# Nanobody substitutions against an archaeal 3-phosphoglycerate dehydrogenase

The target, 3-phosphoglycerate dehydrogenase from an unclassified Candidatus Bathyarchaeota, possibly a single domain: MRVLVCDPVKNVGIEMLREAGFEVDVRPEITPDQLSRVIRNYDVLIVRSRTKVTRQLIERAERLKVIGRAGVGLDNIDVEAAEKRGITVLNTPEAPADSTAELTIGLILALARKIPSADKSMKEGRWL

The starting binder, a 118-residue nanobody: QVQLVETGGGLVQPGGSLKLSCAASGSTSNILSMGWYRQAPGKQRELVATMLINGTIISEDSVKGRFTISRDNAKNTVYLQMNSLKPEDTAVYYCNAIQLRRRSEDYWGQGTQVTVSS

A model of the two together, with the target as the first chain:
């Protein structure tokens, strides 16, 4: 899976993704035009508040499965557009930025690997 | 939709221990994480420890080695074992759960007071 990180996050979060075998591109200064040109190549988008994830951007995404927002605010994401295309939007509780980024990335990793084995999902676990 | 109920807070002397419980009820399918945040007076709420659905634990450095998060999946319950408590651990401890529906949604318990004082 390919991950695009659009906003500054701590290296520990990036290392978590790479150690899990994800291909991670970190472009904290990506412009809206650059983002529009490359978004079709990514499965996961990680943002904070700076990057706008508009309807127009979402419509150009061909592989995008998850938008991770490191933080609670969703004002920079067109959530309705994402949901219509089956894209999962994750945000995290309000907390200091370092903890928020690590948690957001942890949830993305759990989701990306979770395509829960059919046998474990069929057990009706309360966590699933 | 998800209700969280915390128990186990209280007053304890420095060096003491407490165990917090958080039980989830209601529509509990697709919970991605359950864990603990705390907020001291005049401070920003901070993550203490949380357990993700795949068993991964994320915790603050200041509590590593002293606090242990665990879960009982049959009871939809997470626990926080708090050892070697210090006055700076004094806070209201909140249970948090993150559930995936169409998107992630978070839920909070009422909070339980932990006071570490002689």
């Amino acid at each position: 899976m390919r991950v695009l990180v659009c906003d500054p996050v701590k290296n520990v979060g990036i290392e978590m993704l790479r150690e899990a075998g994800f291909e991670v591109d970190v472009r904290p200064e990506i412009t809206p035009d650059q983002l529009s040109r490359v978004i079709r190549n990514y499965d996961v988008l990680i943002v904070r508040s700076r990057t706008k994830v508009t309807r127009q951007l979402i419509e150009r995404a061909e592989r995008l499965k998850v938008i991770g927002r490191a933080g609670v605010g969703l004002d920079n994401i067109d959530v309705e557009a994402a949901e219509k295309r089956g894209i999962t939007v994750l945000n995290t509780p309000e907390a200091p930025a370092d903890s928020t980024a690590e948690l957001t990335i942890g949830l993305i990793l759990a989701l990306a690997r979770k395509i829960p084995s059919a046998d474990k999902s069929m057990k009706e676990g309360r966590w699933l | 939709q998800v209700q969280l109920v915390e128990t186990g807070g209280g007053l304890v002397q420095p060096g003491g221990s407490l165990k917090l419980s958080c039980a989830a009820s209601g529509s509990t399918s697709n919970i991605l994480s359950m864990g603990w945040y705390r907020q001291a007076p005049g401070k920003q709420r901070e993550l203490v420890a949380t357990m993700l659905i795949n068993g991964t634990i994320i915790s603050e450095d200041s509590v590593k080695g002293r606090f242990t998060i665990s879960r009982d999946n049959a009871k939809n319950t997470v626990y926080l074992q708090m050892n070697s408590l210090k006055p700076e651990d004094t806070a209201v401890y909140y249970c948090n759960a993150i559930q995936l529906r169409r998107r992630s949604e978070d839920y909070w318990g009422q909070g339980t007071q932990v006071t570490v004082s002689s």

Numbering is sequential along each chain and follows no antibody scheme. The binder's CDR2 loop lies against the target helix carrying Glu102, Leu103 and Gly106. CDR3 reaches the target's Glu83, the strand at Val89 and Leu90, and the loop from Asn91 to Pro93. CDR1 and several framework residues meet the target's Trp127.

Every structure and binding outcome here comes from computation rather than experiment. Each candidate is built on the running best, which begins as the starting binder.

## 1. Arginine in place of Thr56

This variant has higher predicted affinity than the starting binder. Thr56, in CDR2, has no lasting contact with the target, whereas arginine reaches the target's Met16. Arginine's charged tip sits on a hydrocarbon stem that can pack against methionine, and this probably outweighs the lost contact between binder Glu46 and target Pro96. Arg56 is carried forward.

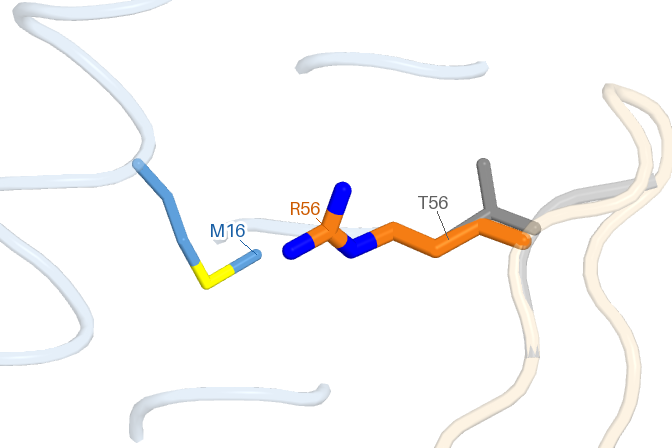
Arginine in place of Thr56 near target Met16, with the old side chain gray, the new one orange and target residues blue. The close-ups each come from a single predicted structure, whose polar contacts are dashed; the description keeps to bonds found in a majority of the models.

## 2. Aspartate in place of Asn54

Binding is modelled as about equivalent to that of the running best. Asn54, in CDR2, only grazes the target's Arg113, while aspartate packs against it and forms a salt bridge. Meanwhile, binder Asn30 loses a hydrogen bond to target Lys114. That loss, or the cost of drawing charges away from water, may cancel the gain. Asn54 stays.

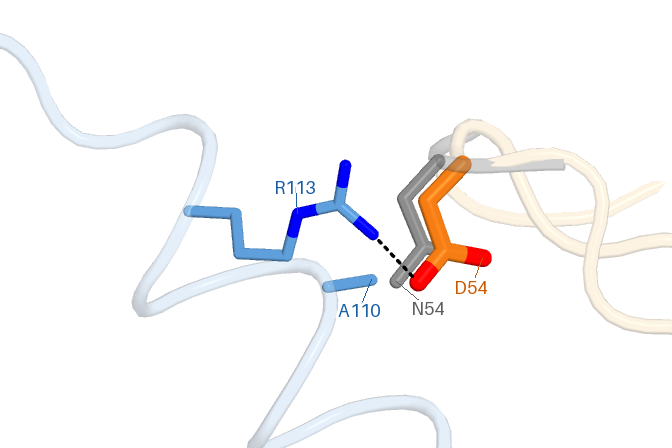
Aspartate in place of Asn54, with target Ala110 and Arg113.

## 3. Phenylalanine in place of Leu52

When you put phenylalanine at this CDR2 position, predicted affinity rises. Leucine packs only against the target's Gly106, but the ring also covers Leu103, Leu107 and Ala110. Glycine and alanine leave a shallow hollow on the helix, bordered by leucines, which plausibly suits a broad, nonpolar side chain. Binder Leu47 also gains contacts with target Ser99 and Leu103, while binder Ile58 leaves Leu103. Phe52 joins the running best.

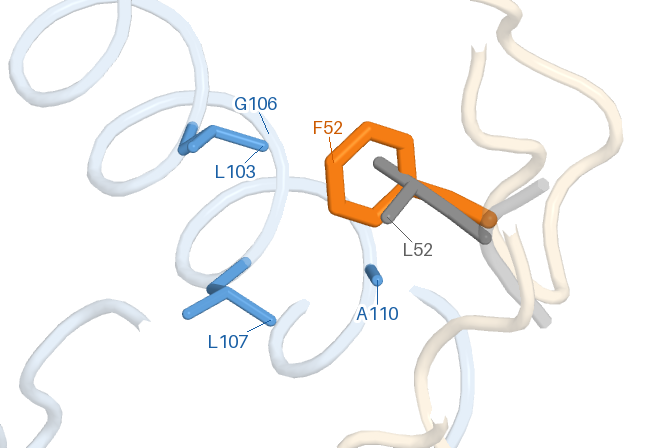
Phenylalanine in place of Leu52, with target Leu103, Gly106, Leu107 and Ala110.

## 4. Serine in place of Phe52

The computed interface is far worse than that of the running best. Where the ring spans the helical hollow, serine just brushes the target's Ala110. The binder shifts, its Ile31 and Met34 leave target Trp127, and its Leu47 leaves target Ser99. The ring therefore seems to help seat the whole nanobody. Phe52 stays.

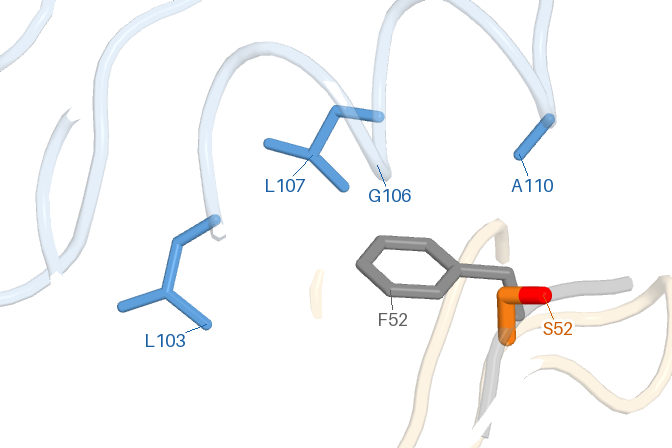
Serine in place of Phe52, with target Leu103, Gly106, Leu107 and Ala110.

## 5. Asparagine in place of Ser104

Predicted affinity is lower for this variant. Ser104, in CDR3, makes a backbone-to-backbone hydrogen bond with the target's Val89, packs against Leu90, and hydrogen-bonds to Asn91, including its backbone. Asparagine keeps the Leu90 and Asn91 contacts but loses the Val89 bond, perhaps because a larger side chain holds the loop away from the strand. Binder Arg71 also leaves target Trp127. Ser104 is retained.

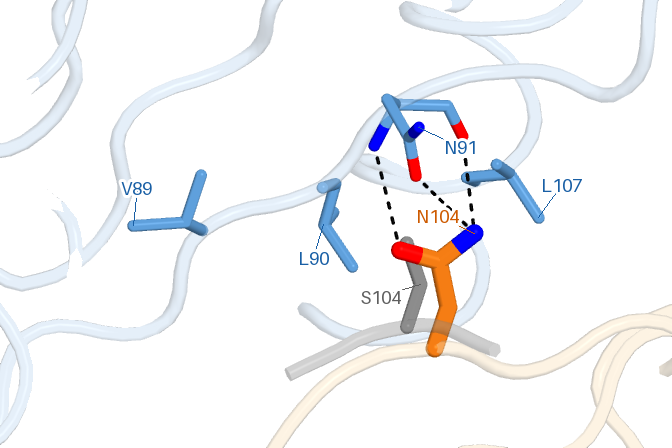
Asparagine in place of Ser104, with target Val89, Leu90, Asn91 and Leu107.

## 6. Leucine in place of Arg56 and asparagine in place of Asp106

The double variant is predicted to bind better than the running best. Arg56, which by now rests on the target's Leu109, gives way to a leucine that packs against Met16, a natural pairing of nonpolar side chains. In CDR3, asparagine packs against target Pro93 just as aspartate does, but without a charge. Either substitution could be responsible, and both are carried forward.

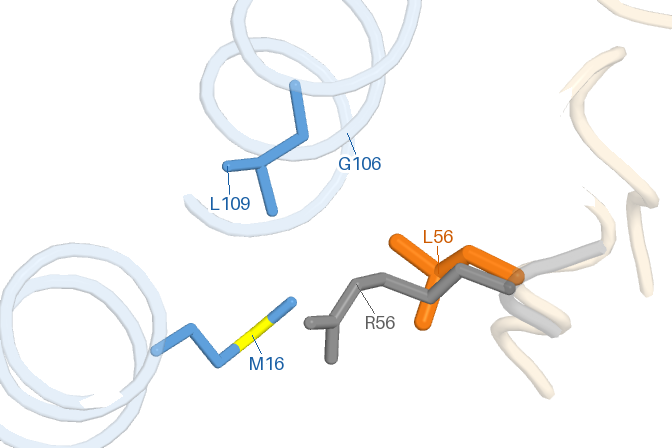
Leucine in place of Arg56, with target Met16, Gly106 and Leu109.

## 7. Aspartate in place of Ser104

With aspartate here, predicted affinity falls steeply. The new residue packs against the target's Leu90 and Asn91 and still bonds to the Asn91 backbone, but serine's other Asn91 bond and its Val89 backbone bond disappear. Binder Arg103 also loses its packing on Val89. Aspartate is about the size of asparagine, so its charge, and an inability to donate side-chain hydrogen bonds, may explain the larger penalty. Ser104 stays.

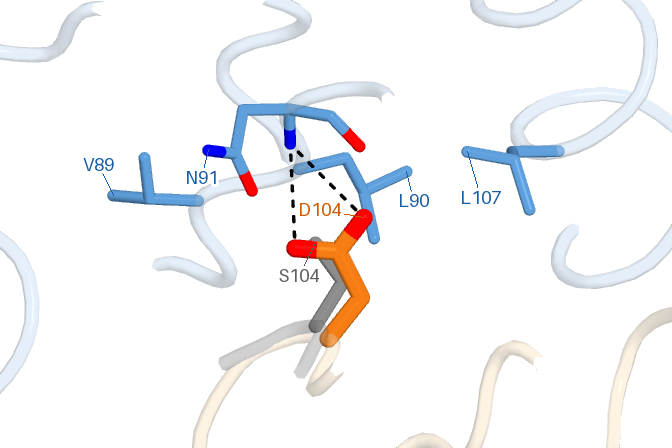
Aspartate in place of Ser104, with target Val89, Leu90, Asn91 and Leu107.

## 8. Asparagine in place of Leu100

The modelled interface is much worse than that of the running best. Both side chains at this CDR3 position only skim the target's Thr88, Leu90 and Leu111, so the direct contacts do not explain the drop. Binder Arg103 does leave target Val89, hinting that leucine supports the shape of the loop. Leu100 is kept.

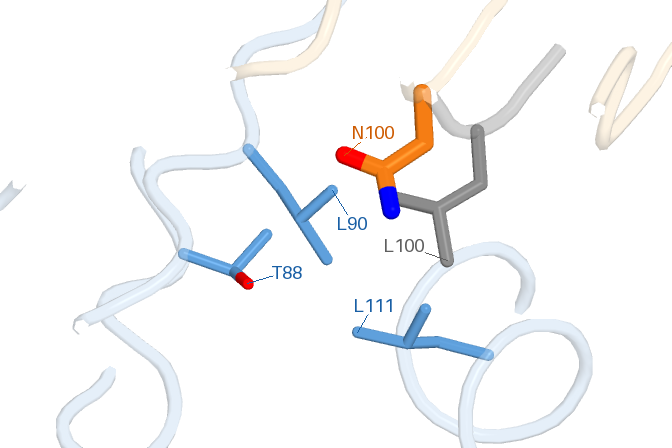
Asparagine in place of Leu100, with target Thr88, Leu90 and Leu111.

## 9. Serine in place of Leu56

This variant's predicted affinity is far lower. Leucine packs against the target's Met16, while serine, like the original threonine, makes no persistent contact. Arginine and leucine both reach a nonpolar target residue from here, so length and hydrocarbon surface appear to be what the position needs. Leu56 stays.

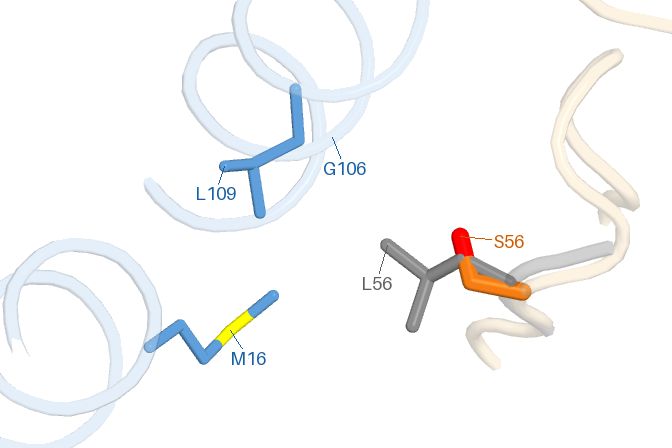
Serine in place of Leu56, with target Met16, Gly106 and Leu109.

## 10. Leucine in place of Ile53

Predicted binding is roughly equivalent to that of the running best. Ile53, in CDR2, packs against the target's Ala110, whereas leucine makes only glancing contact with Ala110 and Arg113. Binder Glu46 also leaves target Pro96. Neither contact seems decisive in this exchange of similar side chains. Ile53 remains.

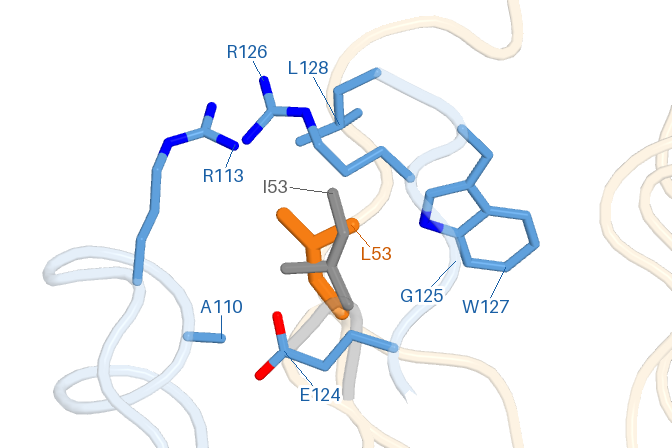
Leucine in place of Ile53, with target Ala110, Arg113 and the stretch from Glu124 to Leu128.

## 11. Alanine in place of Ser104 and threonine in place of Asn106

When you put both into the binder, expected affinity falls sharply. Alanine keeps the packing on target Leu90 but none of serine's hydrogen bonds to Val89 and Asn91, and binder Arg103 leaves Val89. Threonine packs against target Pro93 as asparagine does. The lost bonds make alanine the likelier cause, although the two substitutions are not tested separately. Neither is kept.

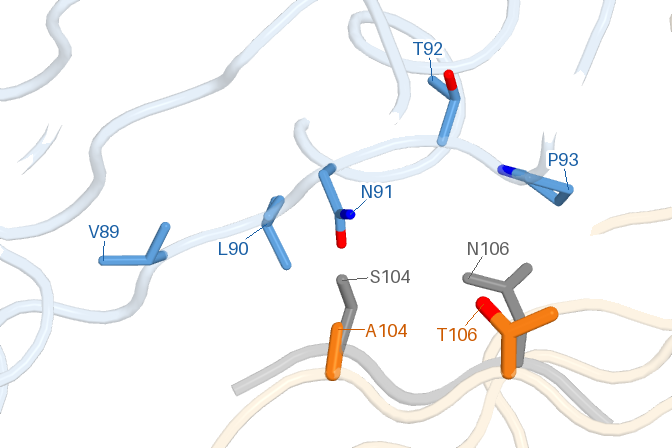
Alanine in place of Ser104 and threonine in place of Asn106, with the target from Val89 to Pro93.

## 12. Tyrosine in place of Asn106

The computed interface is far worse than that of the running best. Asparagine packs only against the target's Pro93. Tyrosine adds packing and hydrogen bonds with Asn91 and Thr92, yet binder Leu56 loses target Met16 and binder Glu46 loses target Pro96. Accommodating the ring may disturb contacts elsewhere, so a richer local interface need not improve the whole. Asn106 stays.

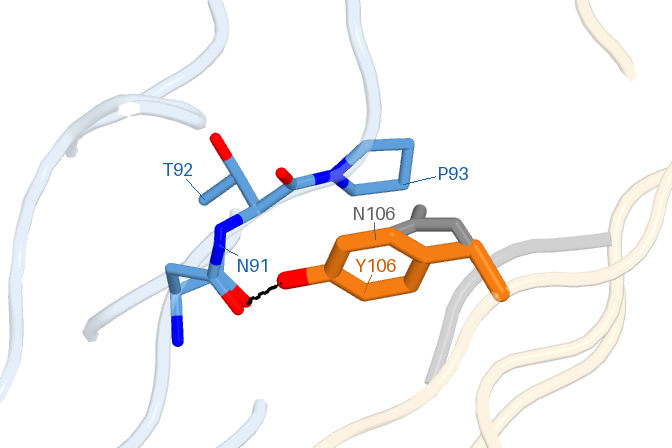
Tyrosine in place of Asn106, with target Asn91, Thr92 and Pro93.

## 13. Glutamate in place of Arg102

Predicted affinity is similar to that of the running best. Both residues at this CDR3 position pack against the target's Glu83, but glutamate brings a like charge close to it. Arg102 has no salt bridge to lose in the running best, which may explain the tolerance. A new contact between binder Tyr37 and target Leu103 could also offset some repulsion. Arg102 is retained.

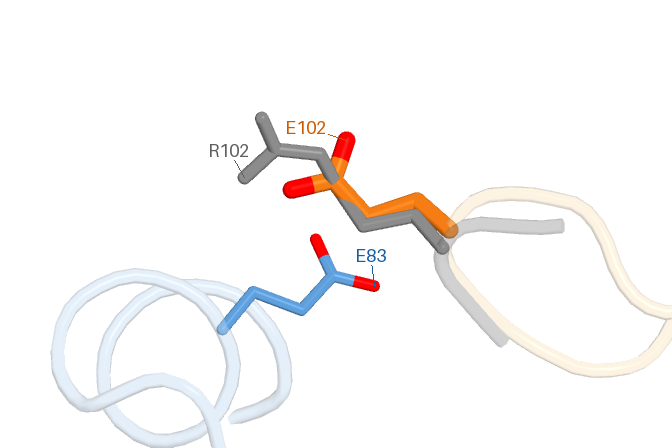
Glutamate in place of Arg102, with target Glu83.

## 14. Asparagine in place of Ser29 and arginine in place of Phe52

This pair is predicted to bind far worse than the running best. Position 29, in CDR1, has no sustained target contact with either residue. Arg52 still packs against target Gly106, Leu107 and Ala110, but trades packing on Leu103 for a hydrogen bond to its backbone. Binder Leu32, Leu47 and Leu56 lose target Leu107, Ser99 and Met16, respectively. A charge in the nonpolar hollow is the likely problem, though it is not isolated here. Both substitutions are dropped.

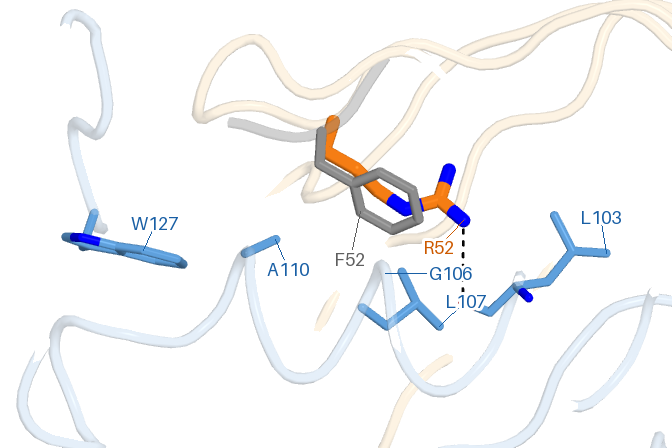
Arginine in place of Phe52, with target Leu103, Gly106, Leu107, Ala110 and Trp127.

## 15. Serine in place of Asn106

With serine here, predicted affinity holds. Asparagine's packing on the target's Pro93 dwindles to a light touch, while binder Asn54 gains a hydrogen bond to the backbone of target Lys114. Close packing from position 106 thus seems dispensable, unless the new bond compensates. Asn106 stays.

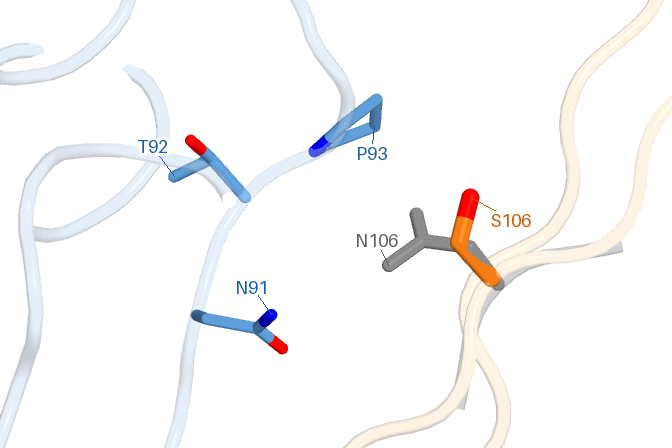
Serine in place of Asn106, with target Asn91, Thr92 and Pro93.

## 16. Phenylalanine in place of Ile31 and proline in place of Ser33

The modelled interface is much worse than that of the running best. In CDR1, Ile31 grazes the target's Leu128, and phenylalanine finds no stable partner. Ser33 brushes target Leu107 and Trp127, whereas proline packs against Leu107. The binder shifts, its Leu100 gaining target Leu111 while its Arg103 loses target Val79 and Val89. Either the bulky ring or proline's rigid backbone could be responsible. Neither is carried forward.

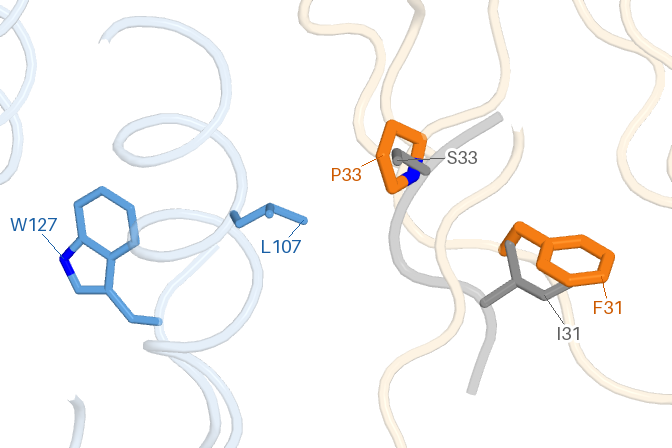
Phenylalanine in place of Ile31 and proline in place of Ser33, with target Leu107 and Trp127.

## What this target wants

The overall best is candidate 6: QVQLVETGGGLVQPGGSLKLSCAASGSTSNILSMGWYRQAPGKQRELVATMFINGLIISEDSVKGRFTISRDNAKNTVYLQMNSLKPEDTAVYYCNAIQLRRRSENYWGQGTQVTVSS

It differs from the start at Phe52, Leu56 and Asn106. It is predicted to bind far better than the starting binder, and its interface is modelled with confidence.

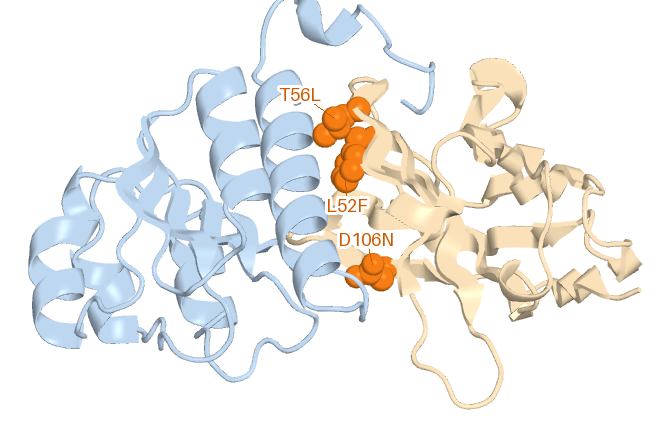
The whole final complex, with the target pale blue, the binder pale orange and the side chains that differ from the start as orange spheres.

In CDR2, the predictions favor nonpolar packing: phenylalanine at 52 over the target's Leu103, Gly106, Leu107 and Ala110, and a residue such as leucine at 56 that reaches target Met16. In CDR3, they favor leucine at 100 and serine at 104, which is small and hydrogen-bonds to target Val89 and Asn91. Binder Arg103 adds a salt bridge to target Glu83, and binder Tyr37, Ile98 and Trp108 pack against target Pro93, although none of these four is varied.

Binder positions 53, 54 and 102 tolerate the substitutions tried, and 106 accepts asparagine or serine. The predictions argue against serine at 52 or 56, asparagine at 100, tyrosine at 106 and larger residues at 104. Arginine at 52, alanine at 104 and the bulky or rigid CDR1 residues are also suspect, though each appears only in a pair. Above all, the predictions favor keeping the CDR2 packing and the CDR3 hydrogen bonds together, and a new contact that disturbs either is unlikely to help.